# Side-chain substitutions in a minibinder against Pecanex-like protein

This site on Pecanex-like protein poses a mixed chemical problem: aromatic and leucine side chains lie among acidic ones. A binder has to cover the greasy surface without stranding nearby carboxylates away from water or a polar partner.

Target sequence: MNLHEPIDIFEATEWYVYLLSLDEYSPHALLGVGEGVGNDAKWQFAVDLTLRCLVSGVWKFSVPNILDELGLTSAEEFCAQLSQFDPFALSEDGEKYWLDSYMVASSVCSSVVSRHLISADGPVFSSGFFEEIDGLFSLSGVAWCEGSLILISS

Starting binder, 85 residues: QSLRKSSRIQAFLAYLEELKYLFESGDLDRMADIVYKKGKRLFPDFDDDDIDELLELIIDAFADMDDDDDIEEAKEVVAEFLEER

Co-folded model of the target and the binder:
């Protein structure tokens, strides 16, 4: 019986919102959350945060027409694909979503990060950073209090 | 761009999760492509020999890991290399 560490949602949200303000990343990058976290928890977290950030406009796709190329019409449909493809045993079709679809911070995201970043060396953020991010999620109906909106296929 | 070195290192280390997946799946060509592309972008002063050394370091770090090991030790080794350059 393996014991797994829970994800610190507040810390993880702050870290990845900061990270995507630095460079572009695929959803697969979110699987690096936390030491000792189980694979299903990592998978569900990656889907949950990707959905929130894309729906709220905190993140955007690096290639603006990627949804059209994938035959999709919305961030919700994109995250549904993430929920269907196990990122720890990817098929070629799953790689299209998990590895080949890069995301980047929007200008709003960069502005929020810039206002809260005390030091890049930690990084260290001022209090209220998570609350401002989750506030943006709330404006789009996807605050963390809503729970997992798209369940992984485990 | 005009990121601090600590931020560039943080950004590169975040690619290690994907790189470990590619290493384990045997897709070393794609792994190398990522290291070259992101290494040159984040560390524009690195020449091809520096990137080759970085790639070998990453491969060696992953080869020393058990299948279920956390990548934190690999991150430390890679961060030290990037700091020294």
């Amino acid at each position: 019986m393996n014991l797994h560490e829970p994800i610190d949602i507040f810390e993880a949200t702050e870290w990845y919102v900061y990270l995507l303000s630095l460079d572009e990343y695929s959803p697969h990058a979110l699987l690096g959350v936390g030491e000792g976290v189980g694979n299903d928890a990592k998978w569900q977290f990656a889907v949950d945060l990707t959905l929130r950030c894309l729906v709220s406009g905190v993140w955007k796709f690096s290639v603006p027409n990627i949804l059209d190329e994938l035959g999709l019409t919305s961030a919700e449909e994109f995250c549904a694909q993430l929920s269907q493809f196990d990122p720890f045993a990817l098929s070629e079709d799953g790689e299209k979503y998990w590895l080949d679809s890069y995301m980047v911070a929007s200008s709003v995201c960069s502005s929020v990060v810039s206002r809260h970043l005390i030091s890049a060396d930690g990084p260290v953020f001022s209090s209220g950073f998570f609350e401002e991010i989750d506030g943006l999620f709330s404006l789009s109906g996807v605050a963390w209090c809503e729970g997992s909106l798209i369940l992984i296929s485990s | 761009q005009s990121l601090r070195k600590s931020s560039r290192i943080q950004a590169f280390l975040a690619y290690l999760e994907e790189l470990k997946y590619l290493f384990e799946s045997g897709d070393l060509d794609r792994m190398a492509d990522i290291v070259y592309k992101k290494g040159k972008r984040l560390f524009p002063d690195f020449d091809d020999d520096d990137i080759d050394e970085l790639l070998e370091l990453i491969i060696d770090a992953f080869a020393d890991m058990d299948d279920d090991d956390d990548i934190e030790e690999a991150k430390e080794v890679v961060a030290e290399f990037l700091e020294e350059r």

Every structure and effect described here is computed, with nothing measured. Each mutant is built on the best design so far and compared with it. Substitutions are always in the binder, and target residues are identified as such.

## Leu3→Asp + Phe12→Tyr + Lys38→His + Leu42→Val

Leu3, in the opening loop, rests on target Leu22, and Lys38 in helix 2 pairs with target Glu24. Phe12 in helix 1 and Leu42 in helix 2 only graze target Tyr25 and Asp23, respectively. Assuming the binder acquires these substitutions, the predicted complex is far less stable.

Asp3 puts a negative charge near target Asp121, while His38 trades the salt bridge for a hydrogen bond and packing with target Tyr102. Both changes plausibly suit an acidic surface poorly, though neither is isolated.

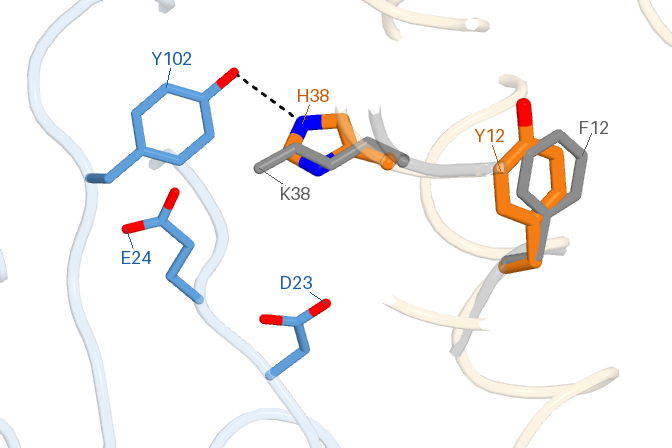
Lys38→His and Phe12→Tyr near target Asp23, Glu24 and Tyr102, with old side chains gray, new ones orange and target residues blue. Only one of the repeated predictions is pictured each time, with dashes for its possible hydrogen bonds; only those that persist from model to model count as bonds in the text.

## Gln10→Ile + Arg41→Lys

Gln10 in helix 1 touches target Trp15 and hydrogen-bonds to target Tyr18 and the Ala120 backbone. Arg41 in helix 2 pairs with target Asp23. Consider this pair of substitutions, which improves predicted binding and is carried forward.

Ile10 lies against target Trp15 and Leu22, and Lys41 keeps the salt bridge. Better hydrophobic contact may outweigh the lost hydrogen bonds, including those from binder Ser6 and Ser7, but Lys41 could also contribute.

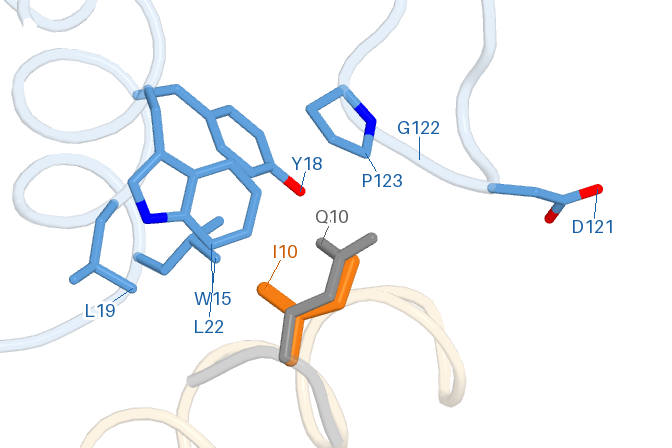
Gln10→Ile beside target Trp15, Tyr18 and Leu22.

## Arg4→Phe + Ala11→Val

Arg4 in the opening loop touches target Ala120 and pairs with target Asp121. Ala11 in helix 1 contacts target Leu22 and hydrogen-bonds through its backbone to target Tyr25. The mutant is predicted to associate less readily than the best design so far.

Phe4 loses the salt bridge. Val11 adds contact with target Asp23, but binder Ile10 comes off target Leu22, suggesting that the branched valine crowds a close fit.

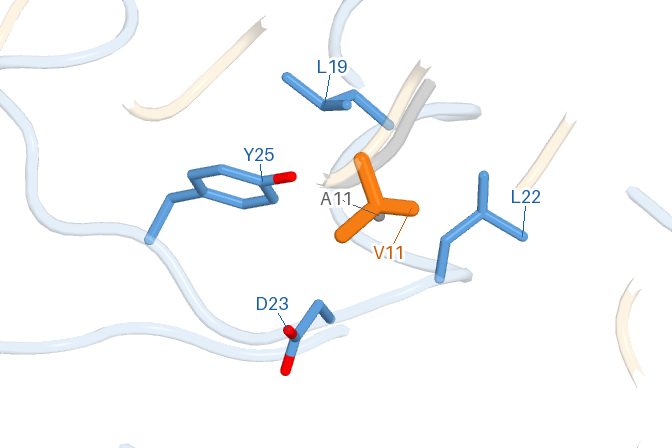
Ala11→Val among target Leu19, Leu22, Asp23 and Tyr25.

## Ile10→Val + Arg30→Leu

Ile10 covers target Trp15 and Leu22, and Arg30 in helix 2 forms a salt bridge with target Asp100. Were the binder to take on both substitutions, the predicted result would be a loss of binding.

Val10 keeps both partners, whereas Leu30 makes no lasting contact. The missing charge pair is the likelier cause, although valine also buries less surface.

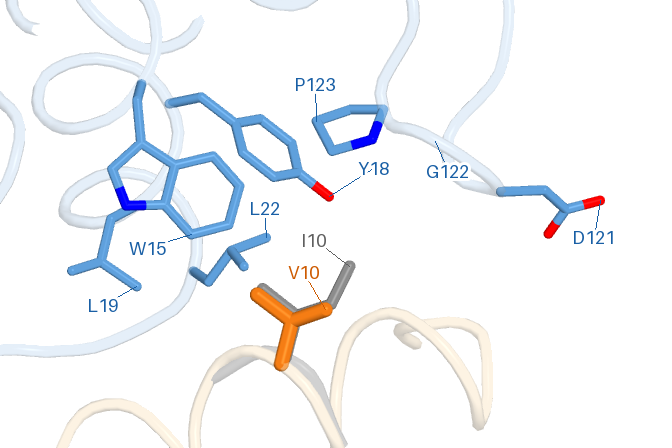
Ile10→Val near target Trp15 and Leu22.

## Ser7→Gln + Ala14→Gly + Leu22→Tyr + Glu72→Ser

In helix 1, Ser7 skims target Tyr18, Leu22 and Ala120, and Ala14 rests on target Leu19 and Tyr25. Binder Leu22 and helix 4's Glu72 have no consistent partner. This combination is expected to raise affinity, and it becomes the best design so far.

Gln7 hydrogen-bonds to target Tyr18 and lies against target Leu22 and Ala120. Ser72 hydrogen-bonds to target Glu35, while Gly14 and Tyr22 make only glancing contacts. Longer reach at 7 and one less carboxylate at 72 are both plausible benefits.

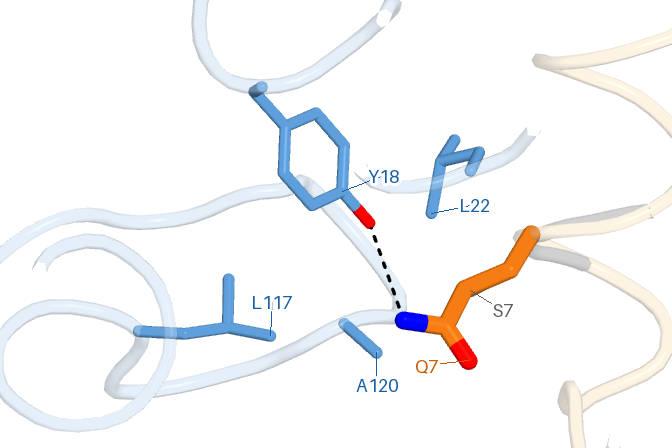
Ser7→Gln near target Tyr18, Leu22 and Ala120.

## Ile10→Gln + Tyr22→Leu + Lys38→Arg + Ser72→Glu

Ile10 contacts target Trp15 and Leu22, Tyr22 brushes target Leu99 and Asp100, Lys38 pairs with target Glu24, and Ser72 bonds to target Glu35. With these substitutions, the modelled complex is about as stable as before, so they are not kept.

Gln10 recovers its hydrogen bonds and Arg38 preserves the salt bridge, while Glu72 sits near the like-charged target Glu35. Three earlier substitutions are reversed here, so none appears indispensable in this setting.

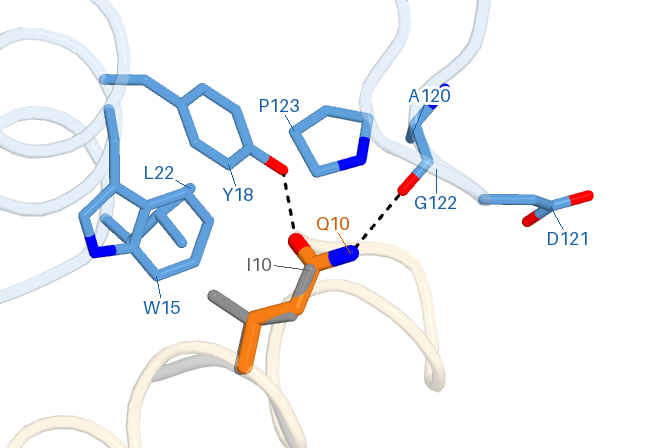
Ile10→Gln beside target Trp15, Tyr18 and Ala120.

## Ser6→Tyr + Gly14→Ala + Glu17→Ile + Tyr21→Phe

All four sit in helix 1. Ser6 hydrogen-bonds to target Ala120 and Asp121, Gly14 skims target Leu19, Tyr25 and Ala29, and Glu17 touches target Gly32. Tyr21 contacts target Leu90, Glu95 and Leu99, also hydrogen-bonding to that glutamate. This set tends to leave predicted binding alone and is dropped.

Tyr6 lies along the target's Asp121–Pro123 loop, Ala14 regains its packing, and Ile17 meets target Leu31. Phe21 keeps all three neighbors, so the hydroxyl seems dispensable.

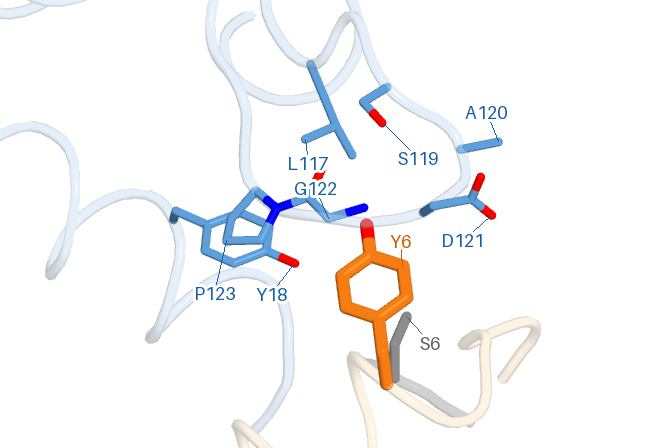
Ser6→Tyr beside target Asp121, Gly122 and Pro123.

## Phe12→Asn + Lys38→Gln + Leu42→Val + Asp70→Glu

Phe12 and Leu42 lightly touch target Tyr25 and Asp23, Lys38 pairs with target Glu24, and Asp70, in a loop, abuts target Glu35. This variant is predicted to associate far less readily.

Gln38 and Glu70 lose contact with the target, although binder Lys37 picks up target Glu24. Like the first mutant, this one removes the charge at 38 and alters 12 and 42. Asn12 and Val42 still graze their partners, so any harm from them may come through the binder's own packing.

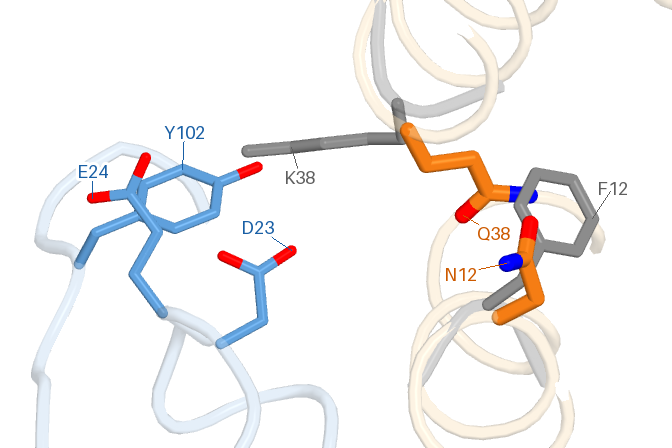
Lys38→Gln and Phe12→Asn near target Asp23, Glu24 and Tyr102.

## Gln7→Glu + Tyr15→His + Glu17→Gln + Asp52→Arg

Gln7 bonds to target Tyr18, and Glu17 touches target Gly32. Tyr15 in helix 1 lies on target Tyr25 and hydrogen-bonds to target Asp23 and the Glu24 backbone. Asp52 in helix 3 has no partner. Making these substitutions brings essentially no change in predicted binding, and they are set aside.

Glu7 loses the hydrogen bond but still covers target Leu22 and Ala120, hinting that length matters more there. His15 retains target Asp23 and Tyr25, Gln17 gains neighbors, and Arg52 stays unengaged.

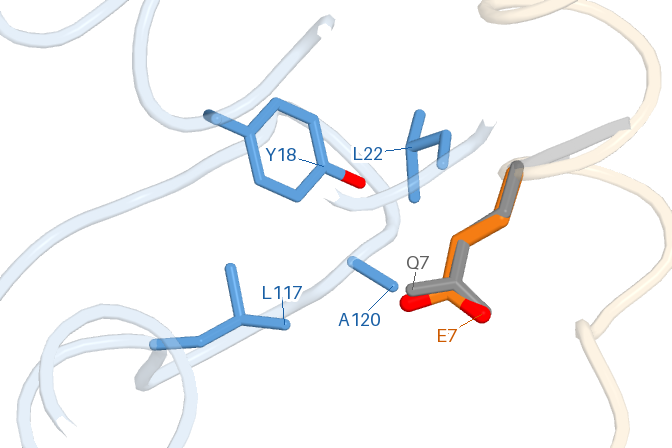
Gln7→Glu near target Tyr18, Leu22 and Ala120.

## Glu17→Gln + Lys20→His

Glu17 rests on target Gly32, while Lys20 in helix 1 does not engage the target. The pair is expected to leave affinity intact and is not adopted.

Gln17 adds target Leu31, and His20 finds no partner. Neither original charge forms a salt bridge with the target, which may explain the indifference.

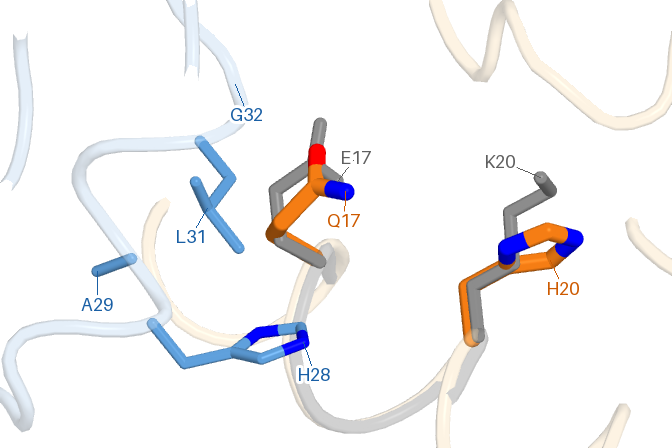
Glu17→Gln and Lys20→His near target Leu31 and Gly32.

## Tyr15→His + Glu17→Gln

Tyr15 engages target Asp23, Glu24 and Tyr25, and Glu17 meets target Gly32. Assuming both are replaced, the computed complex is about equally stable, so the best design so far stands.

His15 loses the backbone bond to target Glu24, and Gln17 spreads across target His28, Ala29, Leu31 and Gly32. New salt bridges from binder Lys37 and Lys38 also appear, so added contacts need not mean a better prediction.

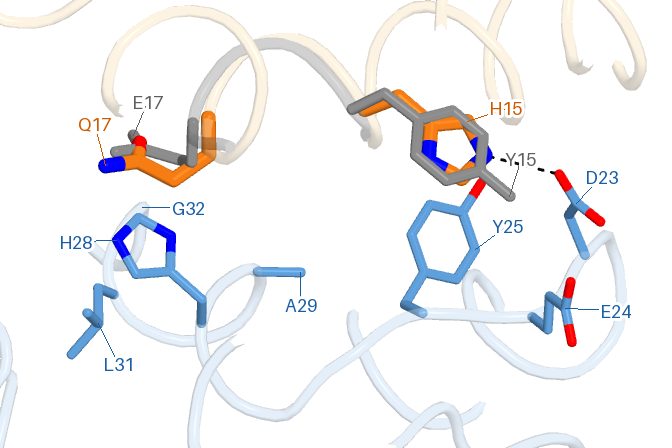
Glu17→Gln and Tyr15→His with target Asp23, Tyr25, His28 and Leu31.

## Glu18→Pro + Leu19→Ala

In helix 1, Glu18 touches target Leu99 and hydrogen-bonds to target Tyr102, while Leu19 has no regular partner. Consider these two substitutions, which leave modelled binding much the same and are not retained.

Pro18 contacts target Ala29 instead, and Ala19 stays off the target. Proline usually strains a helix, and the contacts do not explain its tolerance here.

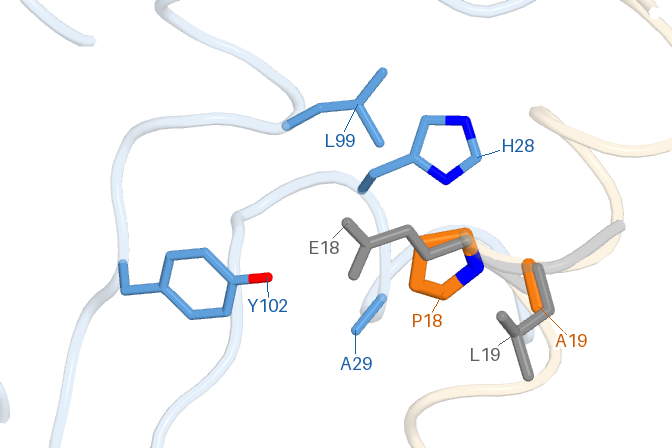
Glu18→Pro and Leu19→Ala near target Ala29, Leu99 and Tyr102.

## Glu17→Gln + Glu18→Pro

Glu17 meets target Gly32, and Glu18 meets target Leu99 and Tyr102. The mutant is predicted to associate about as readily as the best design so far, which remains in place.

Both new residues touch target His28 and Ala29, with Gln17 also reaching target Leu31 and Gly32. The hydrogen bond to target Tyr102 again looks expendable.

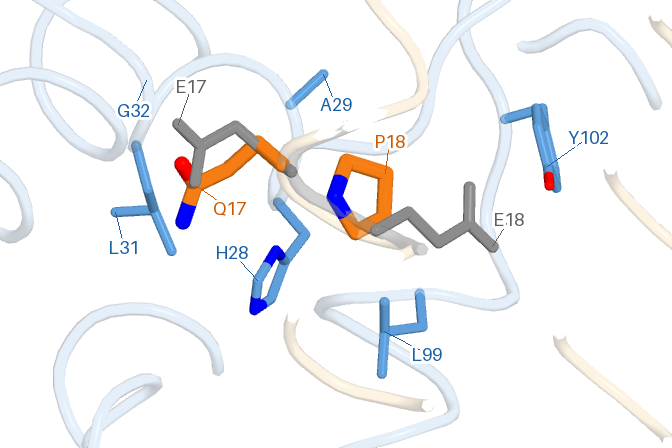
Glu17→Gln and Glu18→Pro beside target His28, Ala29, Leu31 and Gly32.

## Ser6→Arg + Tyr15→His

Ser6 bonds to target Ala120 and Asp121, and Tyr15 spans target Asp23 to Tyr25. Were the binder to take these on, predicted binding would hardly change, so neither is kept.

Arg6 rests on target Asp121 and bonds to its backbone without forming a salt bridge, which may be why the charge earns nothing. His15 again holds target Asp23 and Tyr25.

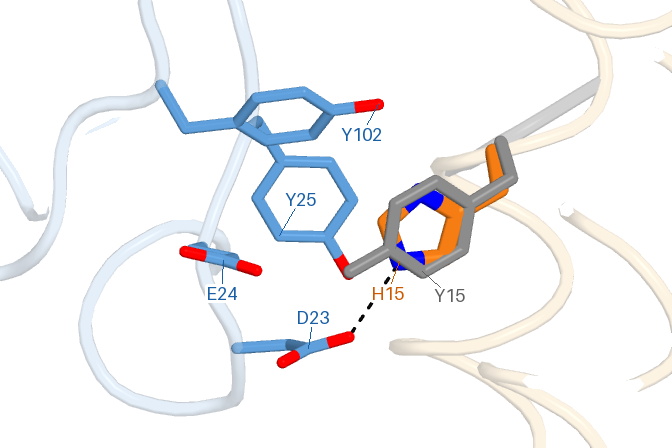
Tyr15→His near target Asp23, Glu24 and Tyr25.

## Arg4→Thr + Glu17→Gln

Arg4 pairs with target Asp121, and Glu17 touches target Gly32. These substitutions are expected to preserve affinity and go no further.

Thr4 merely brushes target Ala120, while Gln17 adds target Leu31. The salt bridge seems optional, which shifts suspicion for the Arg4→Phe + Ala11→Val loss toward valine, though phenylalanine is not cleared.

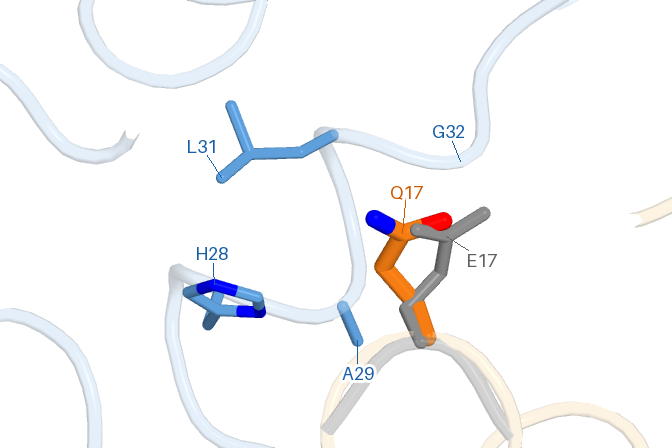
Glu17→Gln beside target Leu31 and Gly32.

## Tyr15→Phe + Asp70→Thr

Tyr15 hydrogen-bonds to target Asp23 and Glu24 while lying on target Tyr25, and Asp70 sits against target Glu35. With both replaced, predicted stability is about the same, and the mutant is set aside.

Phe15 contacts target Asp23 and Tyr25 without hydrogen bonds, suggesting that the ring does the work. Thr70 replaces a like-charge contact with a hydrogen bond, for no evident net gain.

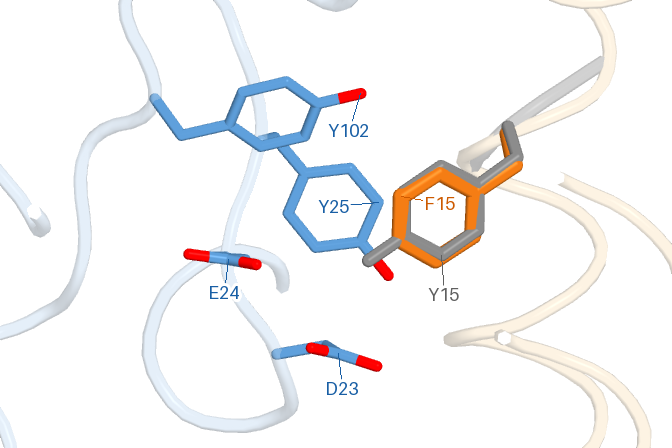
Tyr15→Phe near target Asp23 and Tyr25.

## Gly14→Met + Tyr21→Met

Gly14 skims target Leu19, Tyr25 and Ala29, and Tyr21 covers target Leu90, Glu95 and Leu99. This pair tends to worsen predicted binding.

Met14 presses on target Leu19 and Tyr25, and Met21 exchanges target Glu95 for target His28. Binder Ser6, Glu17 and Asp70 each lose a contact. Bulk at 14 may displace the helix, or position 21 may prefer a ring.

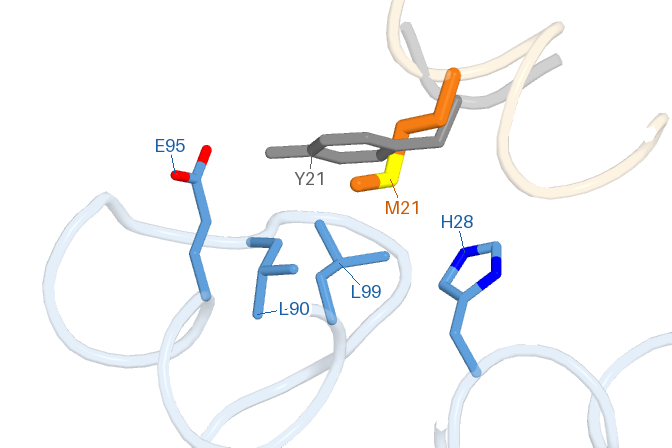
Tyr21→Met among target His28, Leu90, Glu95 and Leu99.

## Tyr15→Trp + Asp70→Ser

Tyr15 engages target Asp23, Glu24 and Tyr25, and Asp70 abuts target Glu35. The variant is predicted to associate about as readily as before and is not taken forward.

Trp15 keeps the bond to target Asp23 and extends to target Tyr102, while Ser70 bonds to target Glu35. Position 15 apparently has room for rings of several sizes.

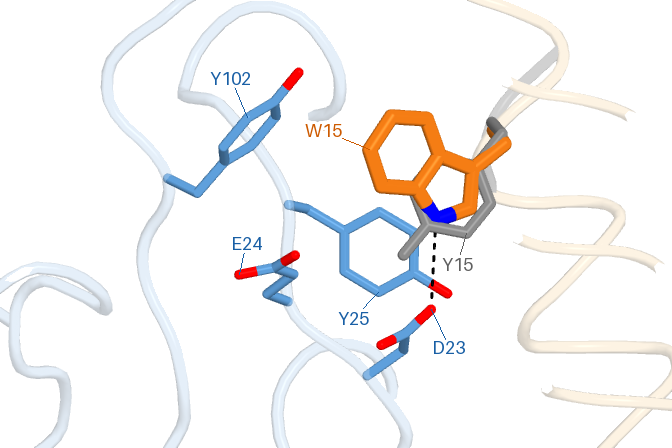
Tyr15→Trp beside target Asp23, Glu24, Tyr25 and Tyr102.

## Ala11→Gly + Glu17→Arg + Tyr21→His + Leu42→Met

Ala11 contacts target Leu22 and Tyr25, Glu17 touches target Gly32, Tyr21 covers target Leu90, Glu95 and Leu99, and Leu42 grazes target Asp23. Making these substitutions would leave predicted binding about level, so they are not kept.

Gly11 retains the backbone bond to target Tyr25, Arg17 adds target His28 and Leu31, and Met42 settles against target Asp23. His21 keeps both leucines and the bond to target Glu95, consistent with a preference for rings.

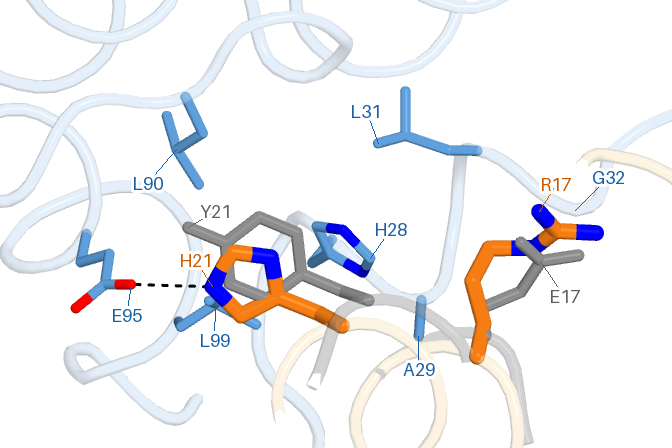
Tyr21→His and Glu17→Arg near target His28, Leu31, Leu90, Glu95 and Leu99.

## The best design and what the target wants

The best design overall carries Ser7→Gln + Gln10→Ile + Ala14→Gly + Leu22→Tyr + Arg41→Lys + Glu72→Ser. It is predicted to bind far better than the starting binder, with a confidently modelled interface.

Final sequence: QSLRKSQRIIAFLGYLEELKYYFESGDLDRMADIVYKKGKKLFPDFDDDDIDELLELIIDAFADMDDDDDISEAKEVVAEFLEER

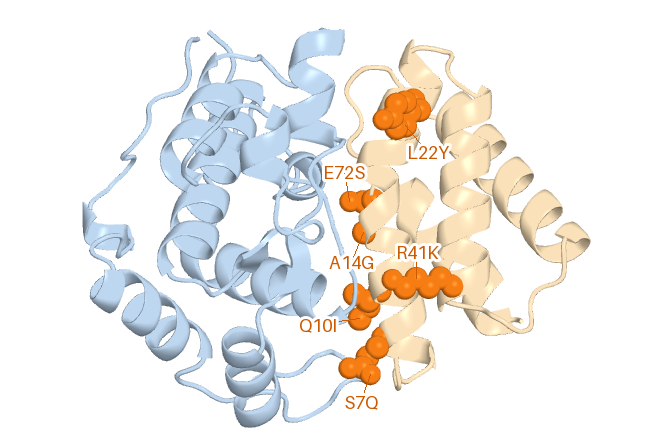
The final complex, with the target pale blue, the binder pale orange and side chains that differ from the start as orange spheres.

The predictions favor a binder whose first helix carries most of the interface. That means a long side chain such as glutamine at 7, against target Leu22 and Ala120, and isoleucine or glutamine at 10, against target Trp15. They favor glycine or alanine at 11 and 14, and aromatic rings at 15, on target Tyr25, and at 21, on target Leu90 and Leu99. Helix 2 should offer positive charges at 30, 38 and 41 to target Asp100, Glu24 and Asp23. Positions 6, 17, 18 and 70 are forgiving.

Since the substitutions come in groups, the warnings are inferences. The predictions argue against bulk at 11 or 14, an acid near target Asp121, and losing the charge at 30. Above all, they disfavor removing the charge at 38 while replacing Phe12 and shortening Leu42.